User: The target is a carboxymuconolactone decarboxylase family protein from Actinomycetes, possibly one domain of it. The starting binder is an antibody Fv, with a heavy chain (HC) and a light chain (LC).
Target sequence: MLSTGPDAAPSPLPAHVAAQADELDPHFGEYLRLQSRMRSVSGPGTLTVRERAFATMSVDVHYQTLEESFEVHVRRALGAGATEQDVRAVLRFNAQFGTTRAWRAWKALNALLVTA
Starting design: VH: EVQLQQSGPELVQPGASVKISCKTSGYSFNLAIIHWVKQSHGKSLEWIGGIYVRRREISYKQSFKDKATLTVDKSSSTAYMELNSLTSEDSAVYYCATSSFGYWGQGTLVTVSA VL: DILLTQSPAILSVSPGERVSFSCRASQSVENALHWFQQRINGSPRLLIEYASDLKSGIPSRFSGSGSGTDFTLTINSVESEDIADYYCQQSYSEPLTFGSGTKLEIK

Modelled complex:
């Protein structure tokens, strides 16, 4: 079960959906827990929290998973000490691989940063 | 530079309420989780709860669920914690901190006169 | 609730000595264990996140190790400014919890 600790956001799956995965198929429940552990691995030869957040944001750009998952990954980057300028730089960097996809991610990021 | 500036010390009577502010600057407030932590004199740190600003999603430690109320004012980048029905056991220093606990406020001393 | 037990309560060492702080969790927290320093009259300061990741700006004499239930913070050569209380904190599950702390004194 994933924690909601200092750098943790809620899992990309809401807590009730994570529990539902275990009820519907314990194999996928295990896969989701393994995925969570891979994100939190630390020590020599591993990515830092900041590096993982940037890598995952880049995947979000190209798969266009710009909803709750992207929100979580941006929040983790900021929590790890990245600035708004840094997270914007990640999106600009990804424009070389698909400008329209990066533009959509830019709009999603702006919506996350605007206070209501 | 990230700063969390808390409101000043409070001296209050039992049964009263107090509202502590935590103004953030240099951090993307909308995406922040603001945690609140209690430190009683001579004791360890105790997590009270946290609020995710964008969605106003709140988690409380169960023992604080009827004691503390977490809110935010997005226009002023300020988080608030209100403590109600104060007793001497509520006398402590209260801190706000960001998502990763990487940035902390300076602390607010609350003293409940016996 | 996950209980974090820190030992010993007080460490008293000479400048230049290597010192280690112990934190034991009542159940596995994987690597979601973090270390804080708090000087007298100061706010907590994050030193190590996720067991071993040294925060930017923290001197390299600090290091962290461990996983699961047993964690260690080490200062490889204690300096006088290291006089403080040290806390571990877990973020594996809510409620977030802190250890009871270890006070570092310089002889």
């Amino acid at each position: 079960m994933l924690s909601t600790g200092p750098d943790a956001a809620p899992s990309p799956l809401p807590a009730h959906v994570a529990a539902q995965a275990d009820e519907l198929d314990p194999h996928f429940g295990e896969y989701l827990r393994l995925q969570s552990r891979m994100r939190s691995v630390s020590g020599p030869g591993t990515l830092t929290v900041r590096e993982r957040a940037f890598a995952t944001m880049s995947v979000d750009v190209h798969y266009q998973t710009l909803e709750e998952s992207f929100e979580v990954h941006v929040r983790r980057a900021l929590g790890a000490g990245a600035t708004e300028q840094d997270v914007r730089a990640v999106l600009r960097f990804n424009a070389q691989f698909g400008t329209t996809r990066a533009w959509r991610a830019w709009k999603a990021l702006n919506a996350l940063l605007v206070t209501a | 530079e990230v700063q969390l500036q808390q409101s000043g010390p409070e001296l209050v009577q039992p049964g009263a309420s107090v509202k502590i502010s935590c103004k953030t600057s240099g951090y993307s407030f909308n995406l922040a989780i603001i945690h609140w932590v209690k430190q009683s004199h001579g004791k360890s740190l105790e997590w009270i709860g946290g609020i995710y600003v964008r969605r106003r999603e709140i988690s409380y430690k169960q023992s604080f669920k009827d004691k503390a109320t977490l809110t935010v004012d997005k226009s002023s980048s300020t988080a608030y914690m209100e403590l109600n029905s104060l007793t001497s056991e509520d006398s402590a220093v209260y801190y706000c901190a960001t998502s990763s606990f990487g940035y902390w406020g300076q602390g607010t001393l609350v003293t409940v006169s016996a | 609730d996950i209980l974090l037990t820190q030992s010993p309560a007080i460490l008293s060492v000479s400048p230049g000595e290597r010192v280690s702080f112990s934190c034991r969790a009542s159940q596995s927290v994987e690597n979601a264990l973090h270390w804080f320093q708090q000087r007298i009259n100061g706010s907590p300061r994050l030193l190590i996140e996720y067991a071993s990741d040294l925060k930017s700006g923290i001197p390299s004499r600090f290091s962290g190790s461990g996983s699961g239930t047993d964690f260690t913070l080490t200062i490889n050569s204690v300096e006088s400014e290291d006089i403080a209380d040290y806390y571990c904190q877990q973020s594996y599950s809510e409620p977030l919890t802190f250890g009871s702390g270890t006070k570092l004194e310089i002889k």
How does this design sit on the target?

Model: Every structure here is modelled, and every call on binding is a prediction drawn from that modelled interface, not a measurement; whether any of these designs really binds is unknown. Numbers run sequentially along each chain. In the model, HC covers the target's helices. In CDR-H1, Y27 and L31 rest on target L78, S28 hydrogen-bonds target E84, and N30 bonds the backbone of target L112 and V114. In CDR-H2, Y52, R54 and R55 gather around target E71. In CDR-H3, S100 bonds the backbone of target G79. LC holds the target's 40s loop, with N31 and Y50 at S42.

User: Take HC S99T first. Could you describe how it fares against the target compared with the starting design?

Model: It is predicted to fare about equally, so the starting design stays the best design so far. S99, in CDR-H3, only grazes target P6, while T99 rests on target A8. Threonine adds little bulk, which may be why this small new contact changes so little.

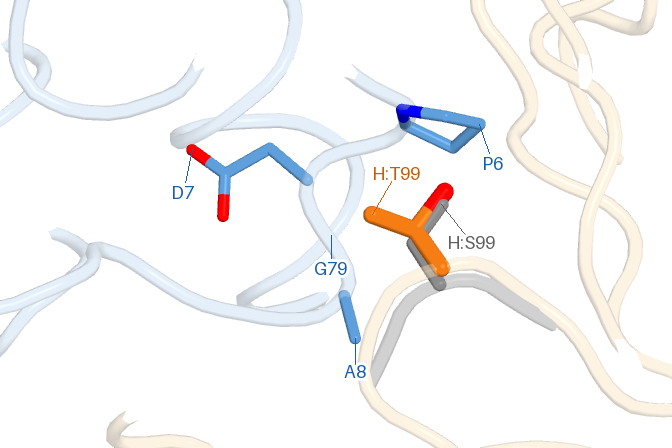
Close-up of HC S99T, with the old side chain in gray, the new one in orange, and target residues P6, D7, A8 and G79 in blue. The close-ups each come from a single predicted structure, whose polar contacts are dashed; the discussion ignores those that don't recur across predictions.

User: Now two CDR-H1 mutations together, HC S28P and HC I33T. Should the pair be considered a gain-of-binding variant?

Model: Yes, the pair is predicted to gain binding, and it becomes the best design so far. S28 gives up its hydrogen bond to target E84, and P28 instead rests on target L78 and L113. I33 packed against target R75; T33 hydrogen-bonds it. Nearby, L31 also picks up contacts with R75 and L113. A nonpolar proline probably suits the two leucines, but this round can't say which mutation matters more.

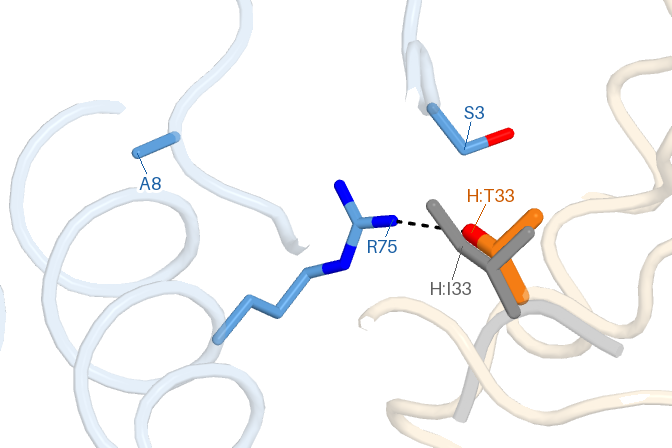
Close-up of HC I33T with target residues S3, A8 and R75.

User: With those two carried forward, can I order HC Y52F without worrying about losing binding?

Model: No, binding is expected to drop, so the best design so far stands. Y52, in CDR-H2, both packs against target E71 and R75 and hydrogen-bonds E71. F52 keeps the packing but not the hydrogen bond, and neighboring R54 loses its packing on E71 too. The likely reason is that phenylalanine has no hydroxyl to offer a charged glutamate.

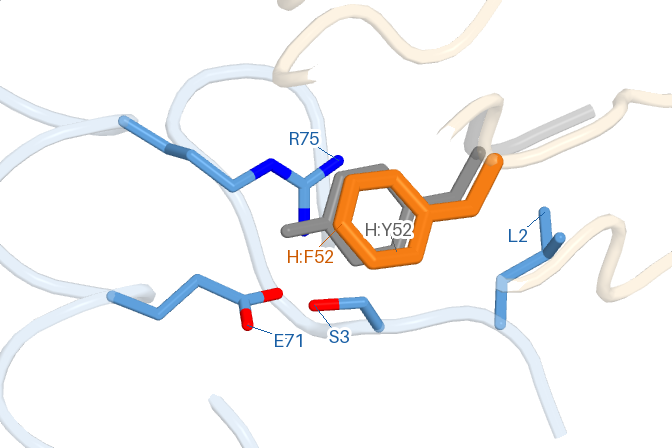
Close-up of HC Y52F with target residues L2, S3, E71 and R75.

User: Next, three HC mutations at once: L31F in CDR-H1, with R54I and E57Y in CDR-H2. Determine whether binding rises.

Model: No, it is predicted to fall, and by a lot; nothing is carried forward. F31 keeps the contacts of L31 and adds target E71 and V74. I54 still touches target L112 but loses R54's salt bridge with E71. E57 rested on target L2, and Y57 finds no steady contact. Losing a positive charge beside E71 is a plausible cause, though the three mutations can't be separated here.

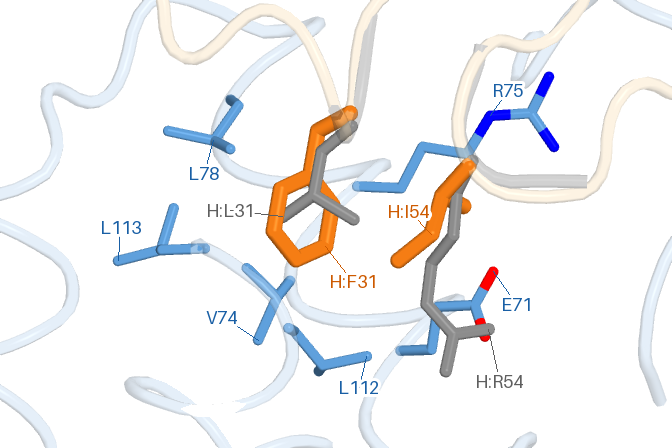
Close-up of HC L31F and R54I with target residues E71, V74, R75, L78, L112 and L113.

User: How does HC R55Y fare compared with the best design so far?

Model: It is predicted to fare worse, and the best design so far is unchanged. R55, in CDR-H2, forms a salt bridge with target E71. Y55 still reaches E71, packing on it and hydrogen-bonding it, but tyrosine is uncharged. The inference is that a neutral hydrogen bond doesn't make up for the lost charge pairing.

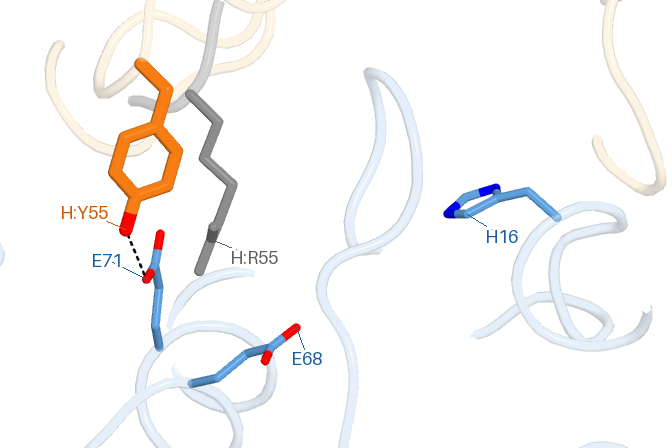
Close-up of HC R55Y with target residues H16, E68 and E71.

User: Turning to the light chain, should LC K55W be considered a gain-of-binding variant?

Model: Yes, it is predicted to gain binding, and W55 joins the best design so far. K55, in CDR-L2, hardly meets target A80. W55 lies across target G79, A80 and G81. Nearby, LC Y50 now touches target A9, and the side chain of LC D53 bonds the backbone of target V49. A broad aromatic ring probably covers this stretch of tiny residues better than a flexible charged chain does.

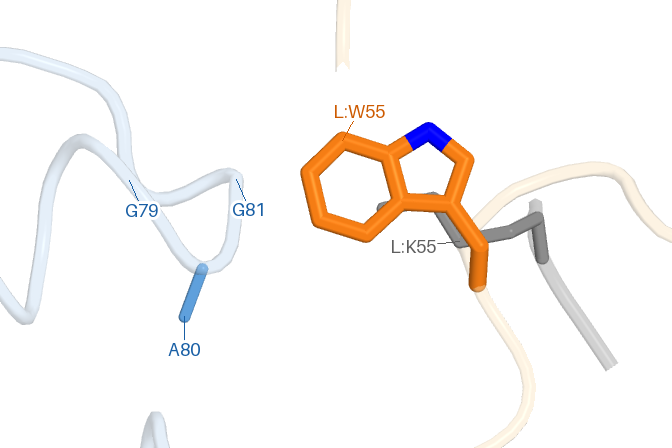
Close-up of LC K55W with target residues G79, A80 and G81.

User: Can I order HC Y27W together with LC D53V without worrying about losing binding?

Model: No, binding likely drops, and the predicted loss is large, so neither is kept. W27, in CDR-H1, holds Y27's contact with target L78 and adds G79. In CDR-L2, D53 packed on target T48 and bonded the backbone of V49, whereas V53 makes no steady contact. Valine's side chain can't hydrogen-bond, which may explain part of the loss, but the round doesn't clear W27 of blame.

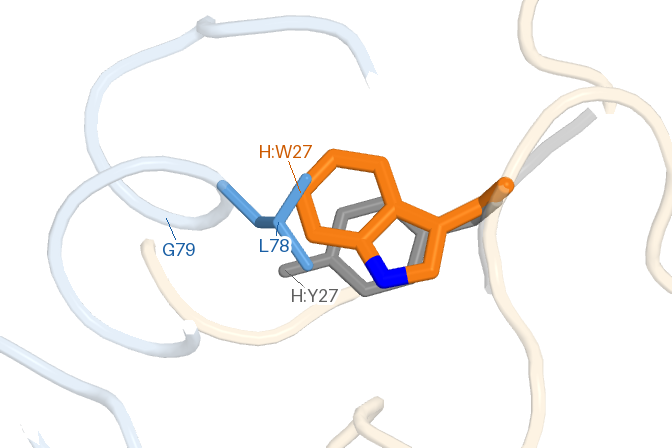
Close-up of HC Y27W with target residues L78 and G79.

User: Here is a set that puts two starting residues back, HC P28S and LC W55K, and adds LC L96Y. Determine whether binding rises.

Model: No, it is predicted to fall far below the best design so far, which keeps P28 and W55. S28 only brushes target L78, E84 and L113, where P28 packed on both leucines. K55 loses all of W55's contacts with target G79, A80 and G81. In CDR-L3, position 96 has no steady contact before or after. Lost nonpolar cover is the likely cause, but the shares of positions 28 and 55 remain unknown.

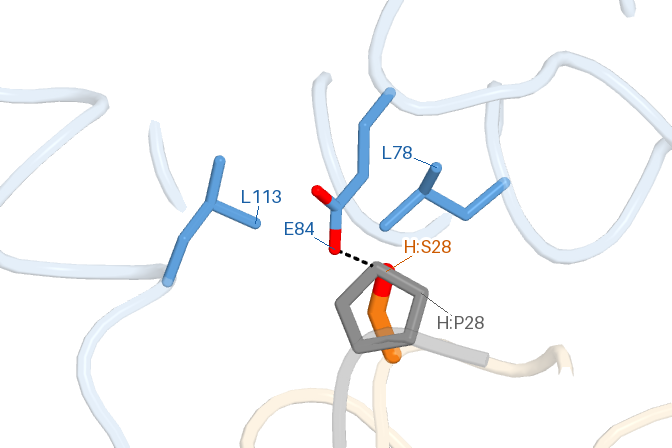
Close-up of HC P28S with target residues L78, E84 and L113.

User: How does the pair HC S59M and LC Y50V fare compared with the best design so far?

Model: It is predicted to fare about equally, so the best design so far doesn't change. In CDR-H2, M59 rests on target P6 just as S59 did. In CDR-L2, V50 swaps Y50's contact with target A9 for one with P10, while keeping V49 and the bond from its own backbone to S42. That bond doesn't depend on the side chain, which may be why the swap is tolerated.

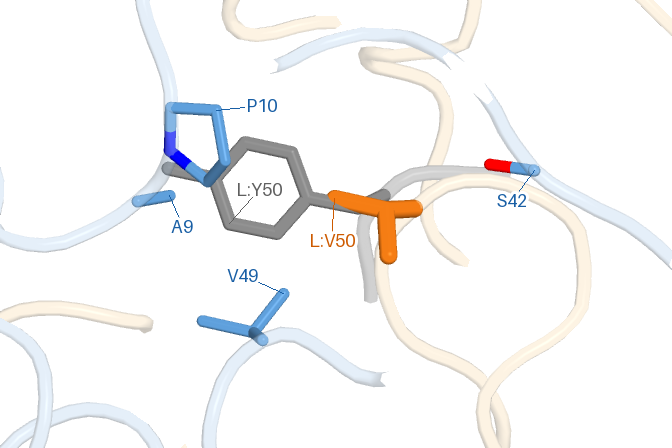
Close-up of LC Y50V with target residues A9, P10, S42 and V49.

User: Should the HC trio P28N, R54H and S99E be considered a gain-of-binding variant?

Model: No, it is predicted to lose binding heavily, and none of it is carried forward. N28 hydrogen-bonds target E84 and the backbone of L113, but leaves L78. H54 barely reaches target E71 and L112, so R54's salt bridge is gone. E99 has only faint contacts. The whole modelled pose also shifts, so the loss can't be pinned on one mutation; the missing charge pair at E71 is one reasonable suspect.

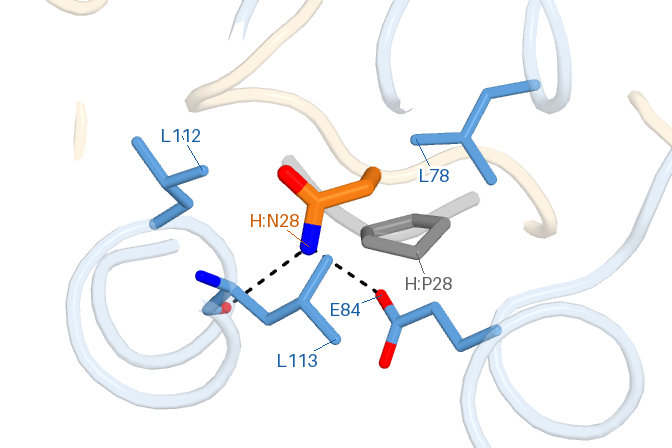
Close-up of HC P28N with target residues L78, E84, L112 and L113.

User: Now LC L96Y by itself. Can I order it without worrying about losing binding?

Model: Yes, binding should hold steady by this prediction, though with no gain, so L96 stays in the best design so far. L96, in CDR-L3, has no steady target contact, and Y96 only skims target P6. A side chain that meets so little of the target probably has little to change. It also makes L96Y an unlikely source of the large loss seen when it came with P28S and W55K.

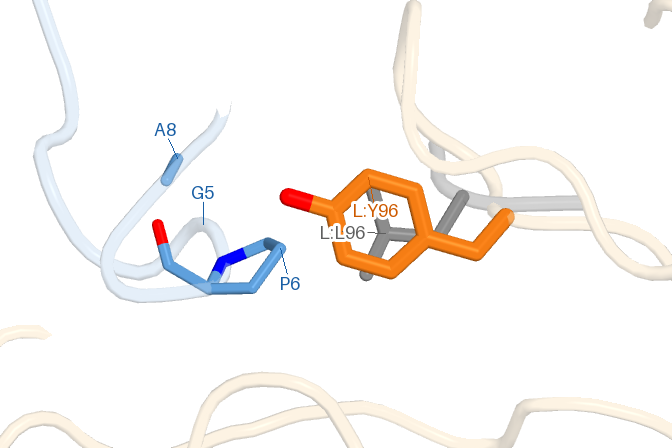
Close-up of LC L96Y with target residues G5, P6 and A8.

User: Another mixed set: HC H35R, LC D53E and LC S91V. Determine whether binding rises.

Model: Yes, it is predicted to rise, and all three mutations enter the best design so far. In CDR-H1, H35 barely met target D7, while R35 packs on it and forms a salt bridge. In CDR-L2, E53 keeps D53's bond to the backbone of target V49 and adds packing on V49. In CDR-L3, V91 loses a faint touch on target A9. Opposite charges at D7 may help, but the credit can't be divided. One awkward feature is LC E94, now close to D7 with the same negative charge.

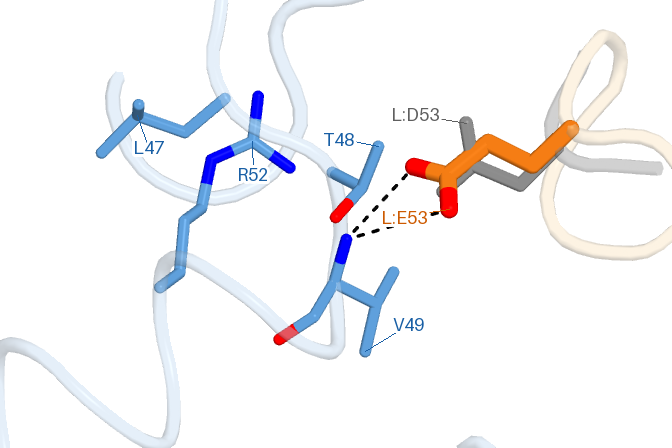
Close-up of LC D53E with target residues L47, T48, V49 and R52.

User: How does HC N30H fare compared with that new best design so far?

Model: It is predicted to fare worse, so N30 stays. N30, in CDR-H1, hydrogen-bonds the backbone of target L112 and V114 and packs along L113, V114 and T115. H30 keeps only the packing on V114. The loss of both hydrogen bonds is the likeliest reason, since the end of the target chain offers backbone groups that N30 satisfies.

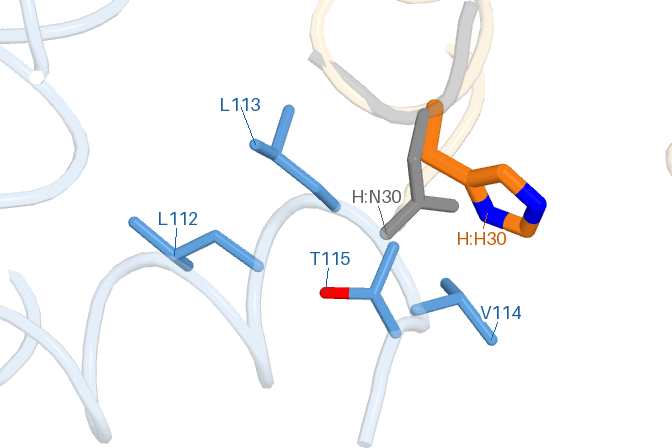
Close-up of HC N30H with target residues L112, L113, V114 and T115.

User: Should HC I58T be considered a gain-of-binding variant?

Model: No, binding is predicted to be neutral, and the best design so far keeps I58. In CDR-H2, both I58 and T58 barely meet target P6, so little should hinge on this side chain. Oddly, the model also loses R35's salt bridge with target D7, yet the prediction holds level. The contacts don't explain that, and it leaves the worth of that bridge in doubt.

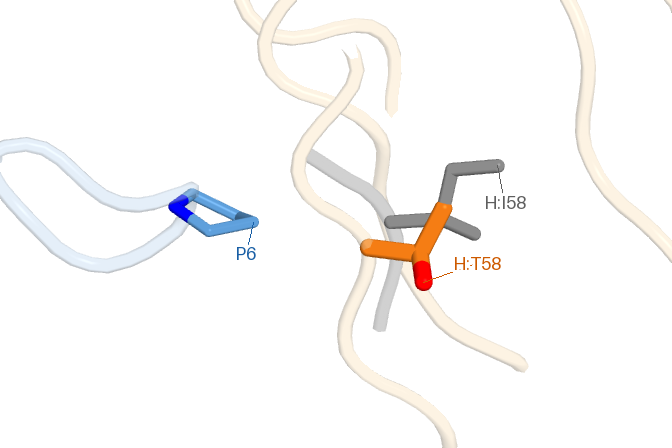
Close-up of HC I58T with target residue P6.

User: Can I order HC P28T without worrying about losing binding?

Model: No, binding likely drops, so P28 remains in the best design so far. T28 regains a hydrogen bond to target E84 and still packs on L113, but gives up L78. Some neighboring contacts fade as well, including T33 on target P6. With only this residue changed, the inference is firmer: nonpolar contact with L78 seems worth more here than a polar link to E84.

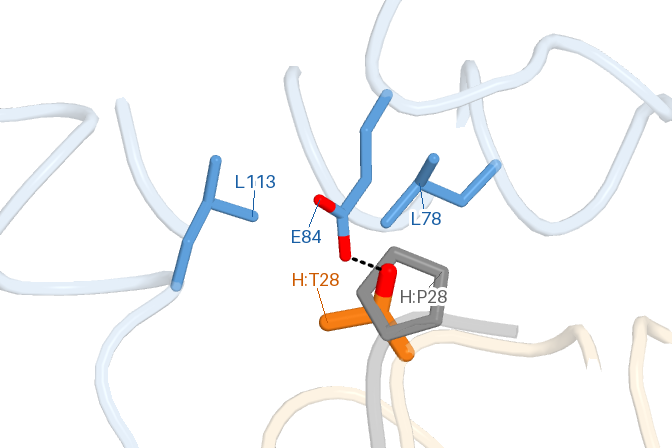
Close-up of HC P28T with target residues L78, E84 and L113.

User: Three HC mutations again: R55K, I58T and S99G. Determine whether binding rises.

Model: No, it is predicted to stay flat, and the best design so far is kept. K55 only grazes target E68 and E71, without R55's salt bridge. T58 and G99 also make faint contacts at most. The modelled pose shifts, with T33 and R35 rearranging near target D7. Lysine does keep the positive charge that tyrosine lacked at position 55, which may be why this set holds level, though the shift clouds the comparison.

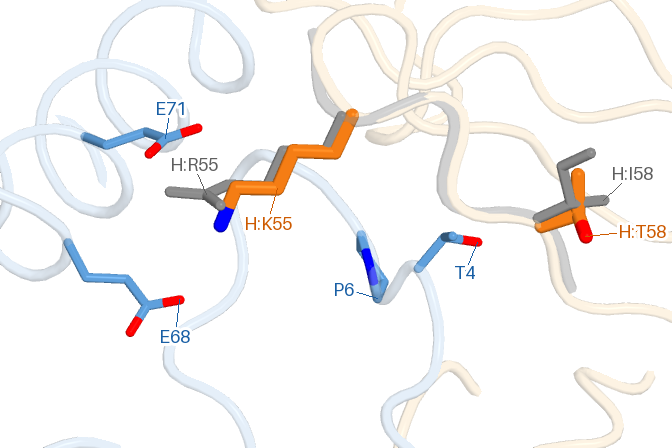
Close-up of HC R55K and I58T with target residues T4, P6, E68 and E71.

User: How does HC G50L fare compared with the best design so far?

Model: It is predicted to fare worse, and is not carried forward. G50, in CDR-H2, lightly touches target P6 and D7, while L50 has no steady contact. Around it, T33 leaves P6, and S100 loses its bond to the backbone of target G79. Leucine's added bulk probably disturbs these neighbors without earning a contact of its own.

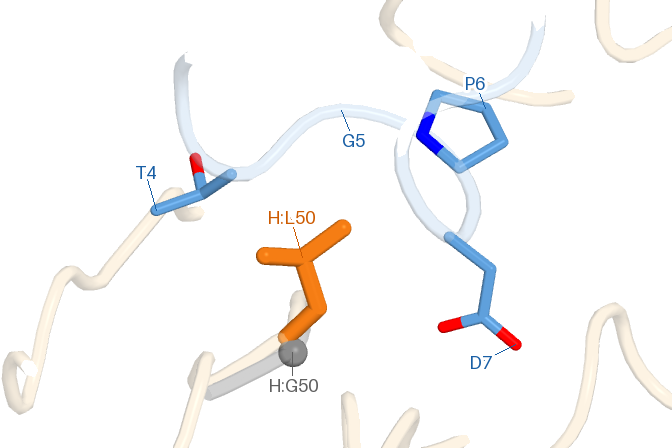
Close-up of HC G50L with target residues T4, G5, P6 and D7.

User: Which design is the overall best, then?

Model: It is the one reached with HC H35R, LC D53E and LC S91V, on top of HC S28P, HC I33T and LC K55W. It is predicted to bind far better than the starting design, with moderate confidence in its modelled interface.
Final design: VH: EVQLQQSGPELVQPGASVKISCKTSGYPFNLATIRWVKQSHGKSLEWIGGIYVRRREISYKQSFKDKATLTVDKSSSTAYMELNSLTSEDSAVYYCATSSFGYWGQGTLVTVSA VL: DILLTQSPAILSVSPGERVSFSCRASQSVENALHWFQQRINGSPRLLIEYASELWSGIPSRFSGSGSGTDFTLTINSVESEDIADYYCQQVYSEPLTFGSGTKLEIK

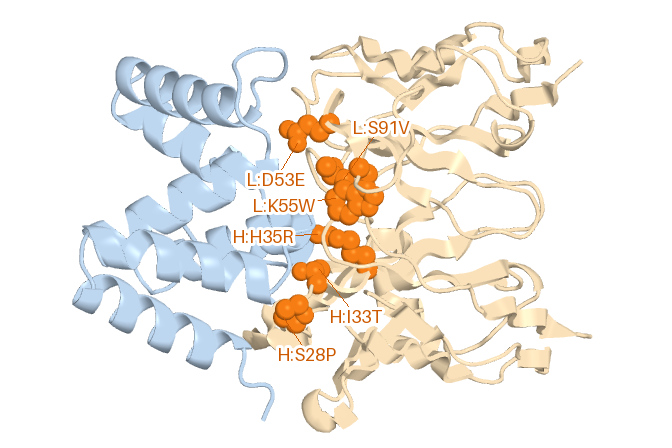
The whole final complex, with the target in pale blue, the binder in pale orange, and the side chains that differ from the start as orange spheres.

User: What does this target want from a binder?

Model: The predictions favor three kinds of contact. The first is positive charge and hydrogen bonding around target E71. Y52 should keep its hydroxyl and position 55 its positive charge, with arginine the safer choice. R54 is best left alone, since both sets that replaced it fell far, though never with R54 changed alone.

The second is nonpolar cover. At HC 28, proline against target L78 and L113 is favored over serine, threonine or asparagine, even when these reach E84. At LC 55, tryptophan over target G79, A80 and G81 is favored over lysine.

The third is hydrogen bonding to exposed backbone. HC N30 does this at target L112 and V114, and LC 53 at V49, where an acidic side chain looks better than valine, though position 53 was never tested alone.

HC G50 should stay small. HC 58, HC 99 and LC 96 have little contact to lose and tolerate modest changes, but offer little gain. R35 opposite target D7 came with a gain, yet its salt bridge vanished in two rounds that held level, so its value is unsettled. Above all, the predictions warn against trading charge at E71, or nonpolar cover at L78, for contacts that merely look more numerous.